The target was the BspA family leucine-rich repeat surface protein of Listeria monocytogenes.

Target sequence: TPSLTDISRMVTLCRKLSELDVSGLNTSSVTNMYAAFSNTNSLKELDISNFDTSSVTDMSYMFSYCTSLEELDLSTFDTSSVTNMGMMFNGCTALKSLYLDNFTTAKTMTDMF

Starting minibinder sequence: MRELFELYKKIMKEEYTEEDLDAKDKAIEKLEKEYGISASKFMIILFLLYQEVKGMGGLSEEEADKKFEELYEEAEKKYLN

A model of the two together, with the target as the first chain:
């Protein structure tokens, strides 16, 4: 079916993937982004500005162990429906710049790291 | 391409070893180097097929595996190299 509701573990453990183009994905119906990009150890940049996160409830581990990622711009993310952000950036040891302008779920934000 | 498909299945079932991950690393590098195919596009295609099978509902794990194999073979014929 064309209605994508779950991108959990979409590219997990693609350790040598050096680039990733997700501009063609329609995420407007996605509720689960659990570990979608986890352990993509060679990815230095990721453009997910096209993602519609308004229906997402789970972002836990989304970028866990993206060990080469230097910048991540999540300013377009709508977190109003998110209930779990646990460990979103666990292991992001190269991350220098993280843009979270619209992150609003205060109780779960302290667990992101 | 067949190797990445088999490794994808092992990972989604959480039945993989470190040797499997090493093989996946090499297979991704080989796909990009030798065939000029974007590994990211290929992995996303595998993922979308996986989601298509899950969306069918009512399938046993064995039936879902068979359907995933069928969809993969069809997609492989369309996306040579």
């Amino acid at each position: 079916t064309p209605s994508l509701t779950d991108i959990s573990r979409m590219v997990t453990l693609c350790r040598k993937l050096s680039e990733l183009d997700v501009s063609g994905l329609n995420t407007s119906s996605v509720t689960n982004m659990y570990a979608a990009f986890s352990n993509t150890n060679s990815l230095k940049e990721l453009d997910i500005s096209n993602f519609d996160t308004s229906s997402v409830t789970d972002m836990s581990y989304m970028f866990s162990y993206c060990t080469s990622l230097e910048e991540l711009d999540l300013s377009t993310f709508d977190t109003s429906s998110v209930t779990n952000m646990g460990m979103m950036f666990n292991g992001c040891t190269a991350l220098k710049s993280l843009y979270l302008d619209n992150f609003t779920t205060a109780k779960t934000m302290t667990d992101m790291f | 391409m067949r190797e990445l498909f088999e490794l994808y299945k092992k990972i989604m079932k959480e039945e993989y070893t470190e040797e499997d991950l090493d093989a996946k690393d090499k297979a991704i590098e080989k796909l990009e180097k030798e065939y000029g195919i974007s590994a990211s596009k290929f992995m996303i295609i595998l993922f979308l097929l996986y989601q298509e099978v899950k969306g069918m509902g009512g399938l046993s794990e064995e039936e879902a595996d068979k359907k995933f194999e069928e969809l993969y073979e069809e997609a492989e014929k369309k996306y040579l190299n």

All structures and binding effects described here were predicted by computation, not measured in a laboratory.

The first step, S40H, was predicted to be far worse than the starting design. Ser40, in helix 3 of the binder, had rested against target Leu17 and Leu20. With histidine there, the binder could no longer be placed on the target with confidence. A plausible inference is that the space beside these leucines admitted a small side chain but not an imidazole ring. Ser40 was retained.

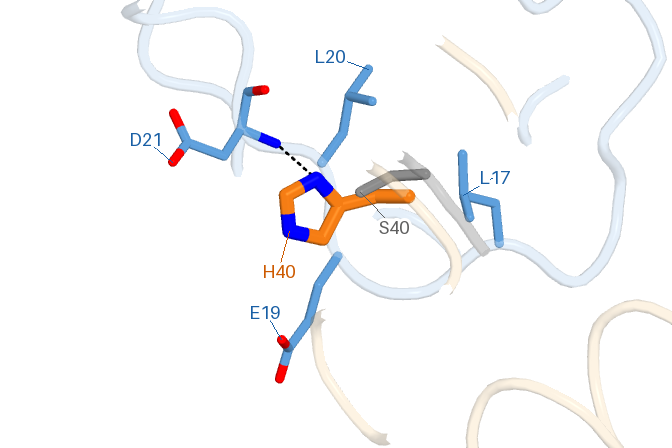
The S40H site is shown with target Leu17, Glu19, Leu20 and Asp21, with the old side chain in gray, the new one in orange and target residues in blue. Only one of the repeated predictions is pictured each time, with dashes for its possible hydrogen bonds; the text goes by what most predictions agree on, which may be fewer bonds.

The sequence containing I44S was predicted to bind far more loosely than the starting design. Binder Ile44, one turn farther along helix 3, had packed against target Leu20, and the serine variant had no reliable bound arrangement. A short hydroxyl side chain probably could not cover the hydrophobic surface that isoleucine had covered, and the replacement was discarded.

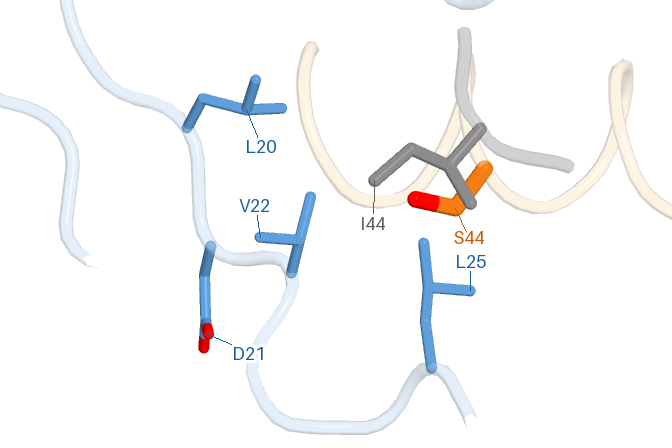
The I44S site is shown with target Leu20, Asp21, Val22 and Leu25.

According to the model, D25Q likely diminished binding by a large margin. In binder helix 2, Asp25 had lain against target Arg15 and Lys16 and formed a salt bridge with the arginine. Glutamine is neutral and one carbon longer, so either charge or fit could have been responsible, but the modelled complex was too uncertain to show which. The starting design remained the best so far.

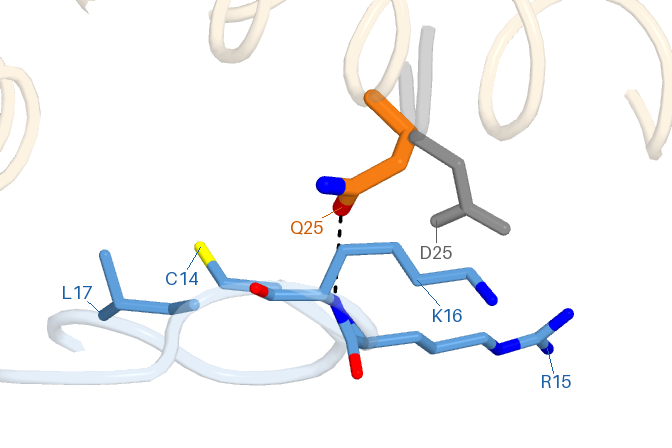
The D25Q site is shown with target Cys14, Arg15, Lys16 and Leu17.

For the I28V variant, the predicted verdict was an impaired binder. Ile28 in binder helix 2 had contacted target Cys14 and Lys16, whereas valine contacted Lys16 and Leu17. Being one carbon smaller, valine apparently could not reach the cysteine, and the leucine contact did not seem to compensate. Ile28 stayed.

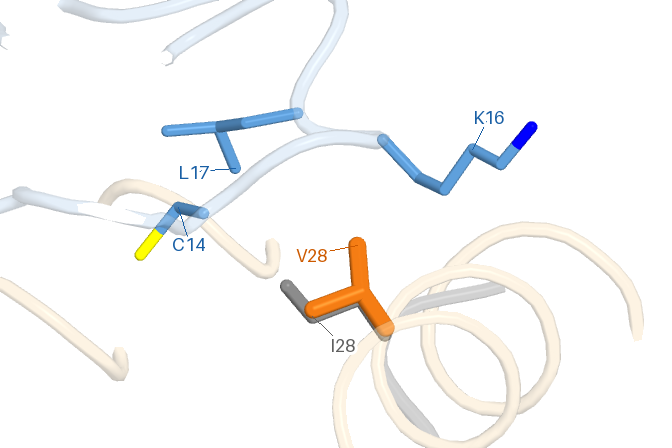
The I28V site is shown with target Cys14, Lys16 and Leu17.

Compared with the starting design, M12W+E29W was computed to be worse. In binder helix 1, Met12 had only grazed target Arg9, and tryptophan packed against it more fully. In helix 2, Glu29 had leaned on target Lys16, while its replacement made no lasting contact. Removing an acidic neighbor of the lysine may have outweighed the new packing, but the two effects were not separated. Neither replacement was kept.

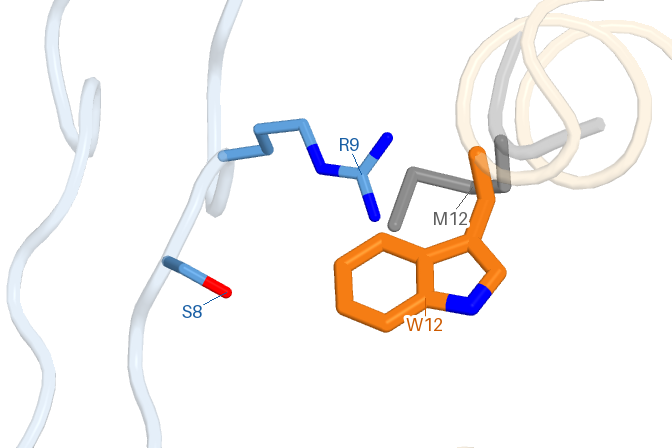
The M12W site is shown with target Ser8 and Arg9.

The sequence containing F42Y was predicted to bind more tightly than the starting design. Neither phenylalanine nor tyrosine at this helix 3 position made a steady contact with the target. The differences appeared in helix 2, where binder Ile28 and Glu32 gained packing against target Leu17, and Glu32 formed a hydrogen bond to the backbone of target Ser18. The added hydroxyl may have altered how the binder's helices sat together, although the contacts did not establish a cause. This variant became the best design so far.

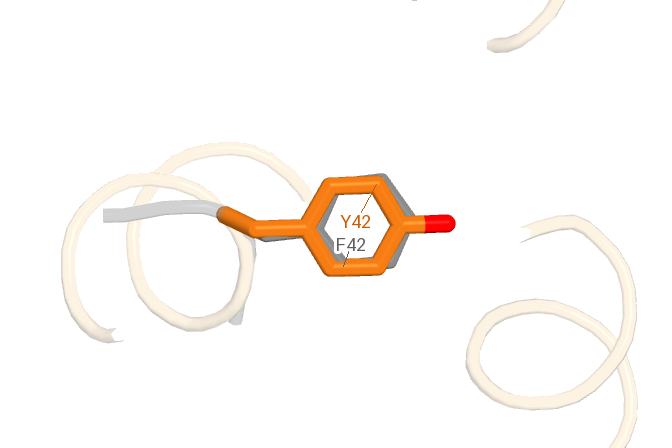
The F42Y site is shown, with no target residue near enough to be drawn.

In the model, adding K24R+I44M to the F42Y design likely diminished binding greatly. Binder Lys24 in helix 2 had donated a hydrogen bond to the backbone of target Thr12 and packed against Cys14. Binder Ile44, in this design, had only brushed target Leu20, Asp21, Val22 and Leu25. No dependable complex emerged for the variant. Either the broad guanidinium group or the longer, unbranched methionine might have disturbed the fit, and both were dropped.

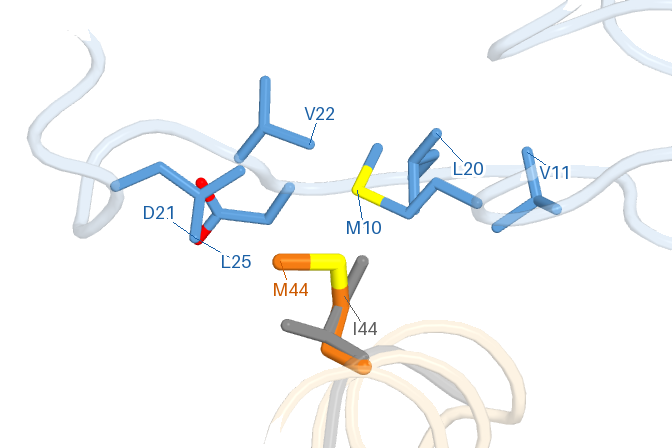
The I44M site is shown with target Met10, Val11, Leu20, Asp21, Val22 and Leu25.

For E14D, the computed verdict was a binder about equivalent to the best design so far. Glu14, in the loop after binder helix 1, had formed a salt bridge with target Arg9, and the shorter aspartate preserved it. The backbone of binder Ile11 gained a hydrogen bond to Arg9, while the contacts with target Leu17 and Ser18 that had accompanied F42Y disappeared. Either acid seemed able to pair with the flexible arginine, and Glu14 was left in place.

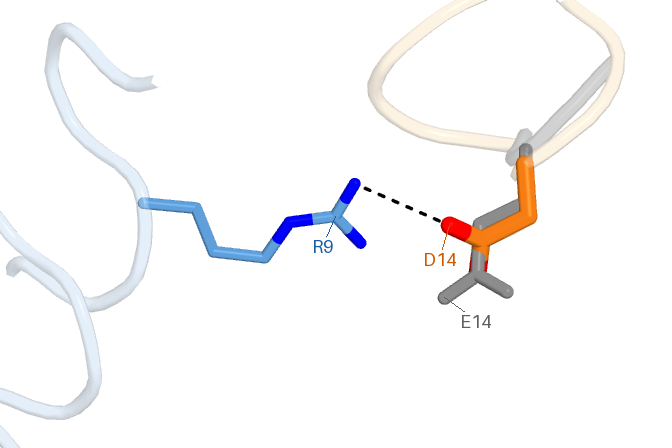
The E14D site is shown with target Arg9.

Against the F42Y design, E32Q was predicted to be about the same. Glu32 in binder helix 2 had touched target Leu17 and Ser18, with hydrogen bonds to the Ser18 side chain and the backbone of Ser18 and Glu19. Glutamine kept the Leu17 packing and the Ser18 bonds, and bonded to the backbone of Lys16 instead of Glu19. Elsewhere, binder Ser40 lost its packing with target Leu17, as did binder Gln51 with target Asp6. Charge therefore appeared dispensable at position 32, but the replacement was not adopted.

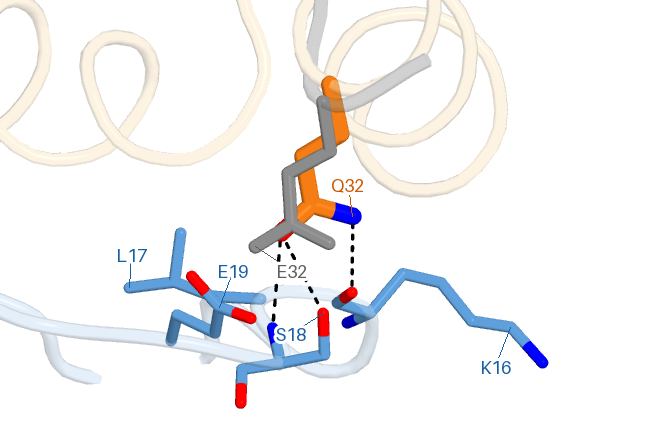
The E32Q site is shown with target Lys16, Leu17, Ser18 and Glu19.

The sequence containing I44V was predicted to bind more loosely than the best design so far. Valine remained in light contact with target Leu20, Val22 and Leu25 but no longer reached Asp21. Binder Glu32 also lost its packing with target Leu17 and Ser18 and its bond to the Ser18 backbone. Together with the serine result, this suggested that isoleucine's nonpolar bulk and shape mattered even where its contacts looked slight. Ile44 was kept.

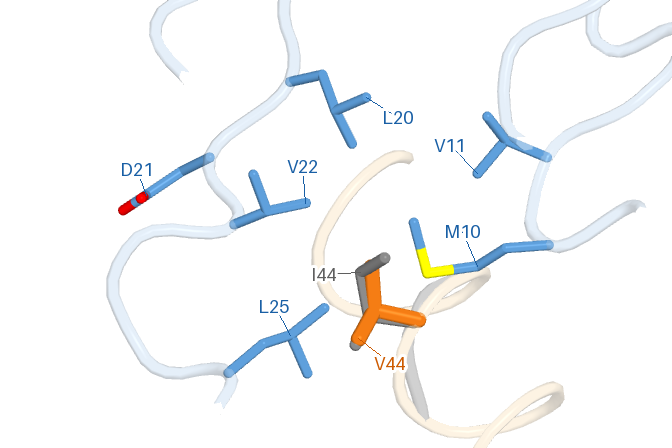
The I44V site is shown with target Met10, Val11, Leu20, Asp21, Val22 and Leu25.

From what the model indicated, D25N likely weakened binding severely. Asparagine still lay against target Arg15 and Lys16 and made hydrogen bonds to the backbone of Leu13, Arg15 and Lys16, but the salt bridge was gone. Binder Ile11, Met12 and Leu21 also lost their packing with target Leu13, Arg9 and Arg15, respectively. Because asparagine is nearly the size of aspartate, loss of the negative charge was the simplest explanation for both this result and that of D25Q. The F42Y design remained the best so far.

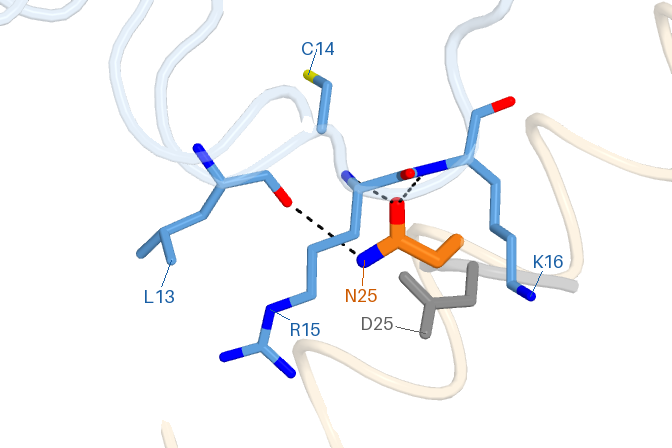
The D25N site is shown with target Leu13, Cys14, Arg15 and Lys16.

For the K24N variant, the predicted verdict was an improved binder. Asparagine gave up lysine's hydrogen bond to target Thr12 and only skimmed Leu13 and Cys14. The contacts that had accompanied F42Y were again lost. In exchange, the backbone of binder Met12 bonded to target Arg9, binder Phe47 reached target Leu4, and binder Gln51 bonded to the backbone of target Asp6. A shorter, neutral side chain may have let the binder settle differently, an idea consistent with the poor showing of the arginine-containing pair. K24N was carried forward with F42Y.

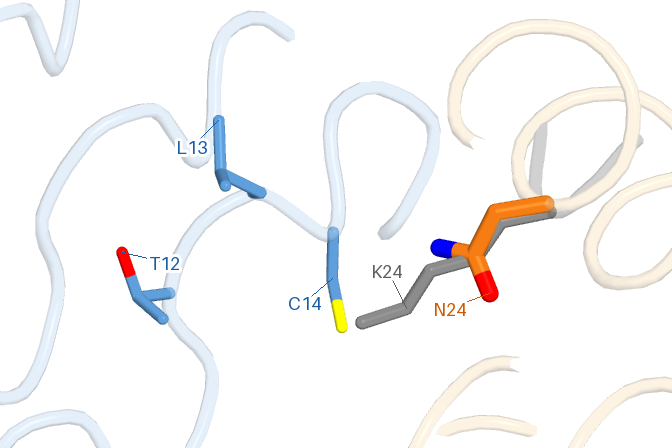
The K24N site is shown with target Thr12, Leu13 and Cys14.

Relative to the K24N+F42Y design, E14Y+F47A was computed to be better. In the binder loop, Tyr14 exchanged the salt bridge to target Arg9 for a hydrogen bond and packing, interactions that suit a hydroxyl-bearing ring beside arginine. In helix 3, Phe47 had contacted target Leu4, Ile7 and Met10, of which alanine kept only Met10. Neighboring binder Leu48 picked up Leu4, while binder Met12 lost its backbone bond to Arg9. The gain could have come from the tyrosine, from reduced crowding along helix 3, or from both, since neither replacement was tested alone. The pair joined the best design so far.

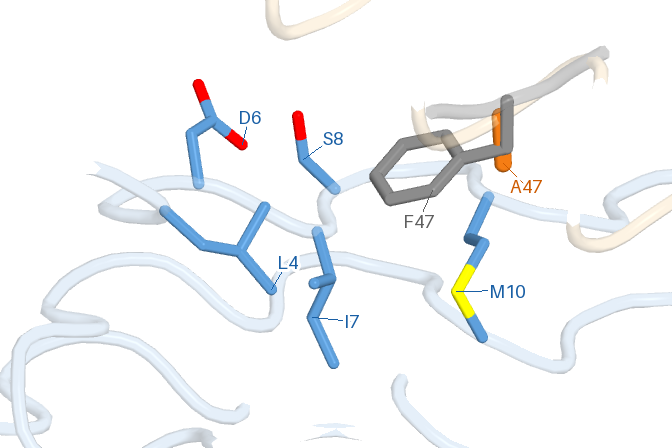
The F47A site is shown with target Leu4, Asp6, Ile7, Ser8 and Met10.

The sequence containing Y8F+E18P was predicted to bind about as tightly as the best design so far. In binder helix 1, Phe8 lacked the hydroxyl with which Tyr8 had bonded to the backbone of target Met10, and it only grazed that residue. In helix 2, Pro18 lost the salt bridge from Glu18 to target Arg15 and made no steady contact of its own. These interactions may have contributed little, or the two replacements may have offset each other. Neither was carried forward.

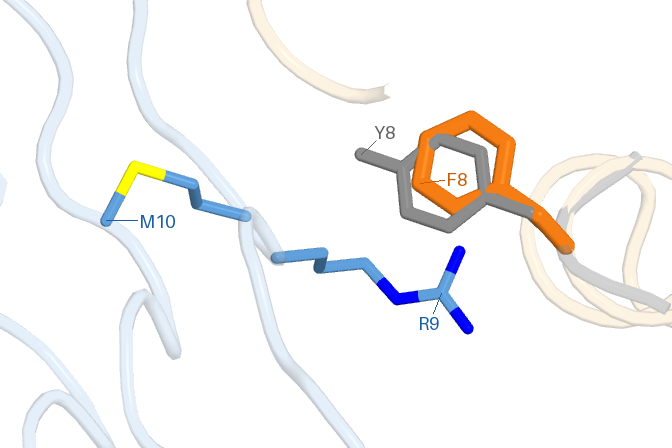
The Y8F site is shown with target Arg9 and Met10.

By the model's account, A39I likely diminished binding. Ala39 in binder helix 3 had scarcely reached target Leu17, whereas isoleucine packed against it, and binder Glu29 gained a salt bridge with target Lys16. These added contacts did not explain the decline. Crowding, or the lower helix propensity of a beta-branched residue, was a possible cause. Ala39 was retained.

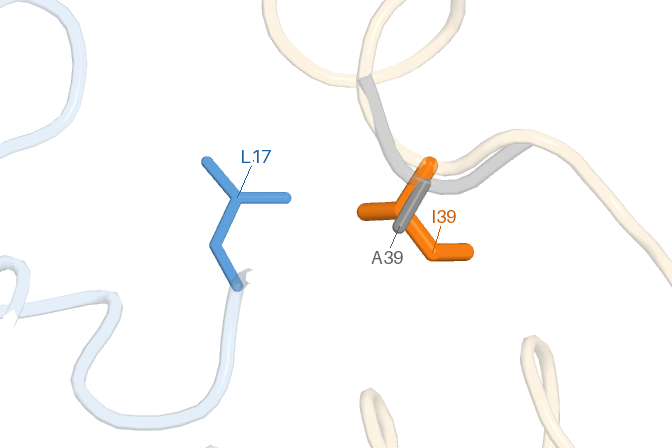
The A39I site is shown with target Leu17.

For D22Y, the predicted verdict was a roughly equivalent binder. Asp22 in binder helix 2 had formed a salt bridge with target Arg15, which tyrosine touched only lightly, while binder Asn24 gained a hydrogen bond to the backbone of target Leu13. With binder Glu18 and Asp25 still available to the arginine, this acid was probably redundant. The best design so far was unchanged.

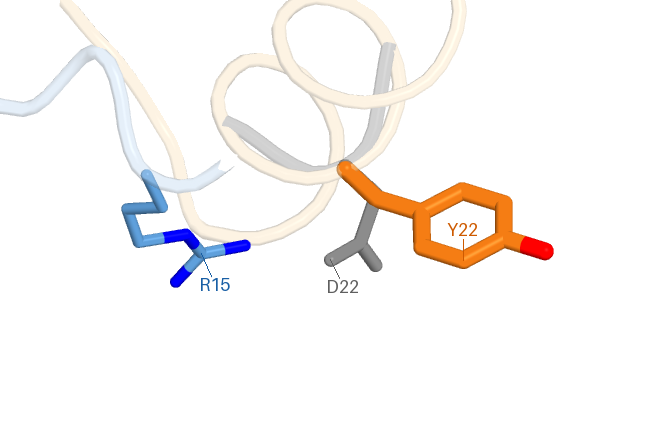
The D22Y site is shown with target Arg15.

The best design overall carried E14Y+K24N+F42Y+F47A. It was predicted to be far better than the starting design, and its interface was modelled with confidence.

Final sequence: MRELFELYKKIMKYEYTEEDLDANDKAIEKLEKEYGISASKYMIILALLYQEVKGMGGLSEEEADKKFEELYEEAEKKYLN

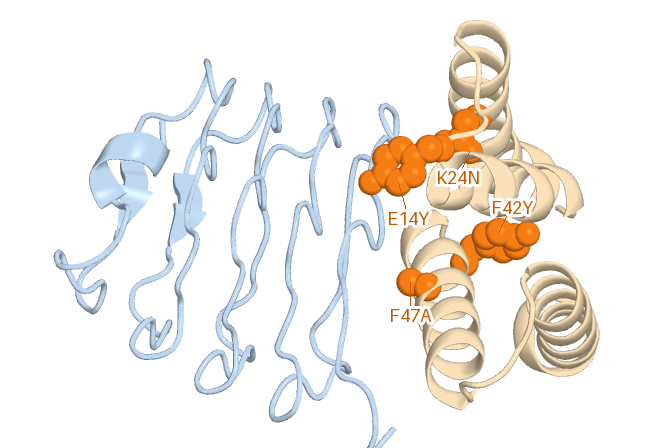
The whole final complex is shown with the target in pale blue, the binder in pale orange and the side chains changed by E14Y+K24N+F42Y+F47A as orange spheres.

Taken together, the predictions favored a binder with aspartate at position 25, facing target Arg15 and Lys16. Neutral amides there were very costly, whereas the other acids paired with Arg15, binder Glu18 and Asp22, appeared replaceable in separate steps. The predictions also favored isoleucine at binder position 28, against target Cys14 and Lys16, and at position 44, against target Met10 and Leu20. Small residues suited binder positions 39 and 40, near target Leu17 and Leu20. Further packing came from positions that were never varied, including binder Tyr16 and Leu21 on target Leu13, binder Met43 on target Cys14, and binder Leu48 and Gln51 on target Leu4.

Around this core, the predictions preferred asparagine to lysine at binder position 24, and tyrosine to phenylalanine at position 42, outside the direct interface. They also favored Tyr14 and Ala47 as a pair, beside target Arg9 and Met10, respectively. The changes to avoid were neutralizing binder Asp25, shortening Ile28 or Ile44, putting bulky side chains at positions 39 or 40, and introducing the combinations M12W+E29W or K24R+I44M.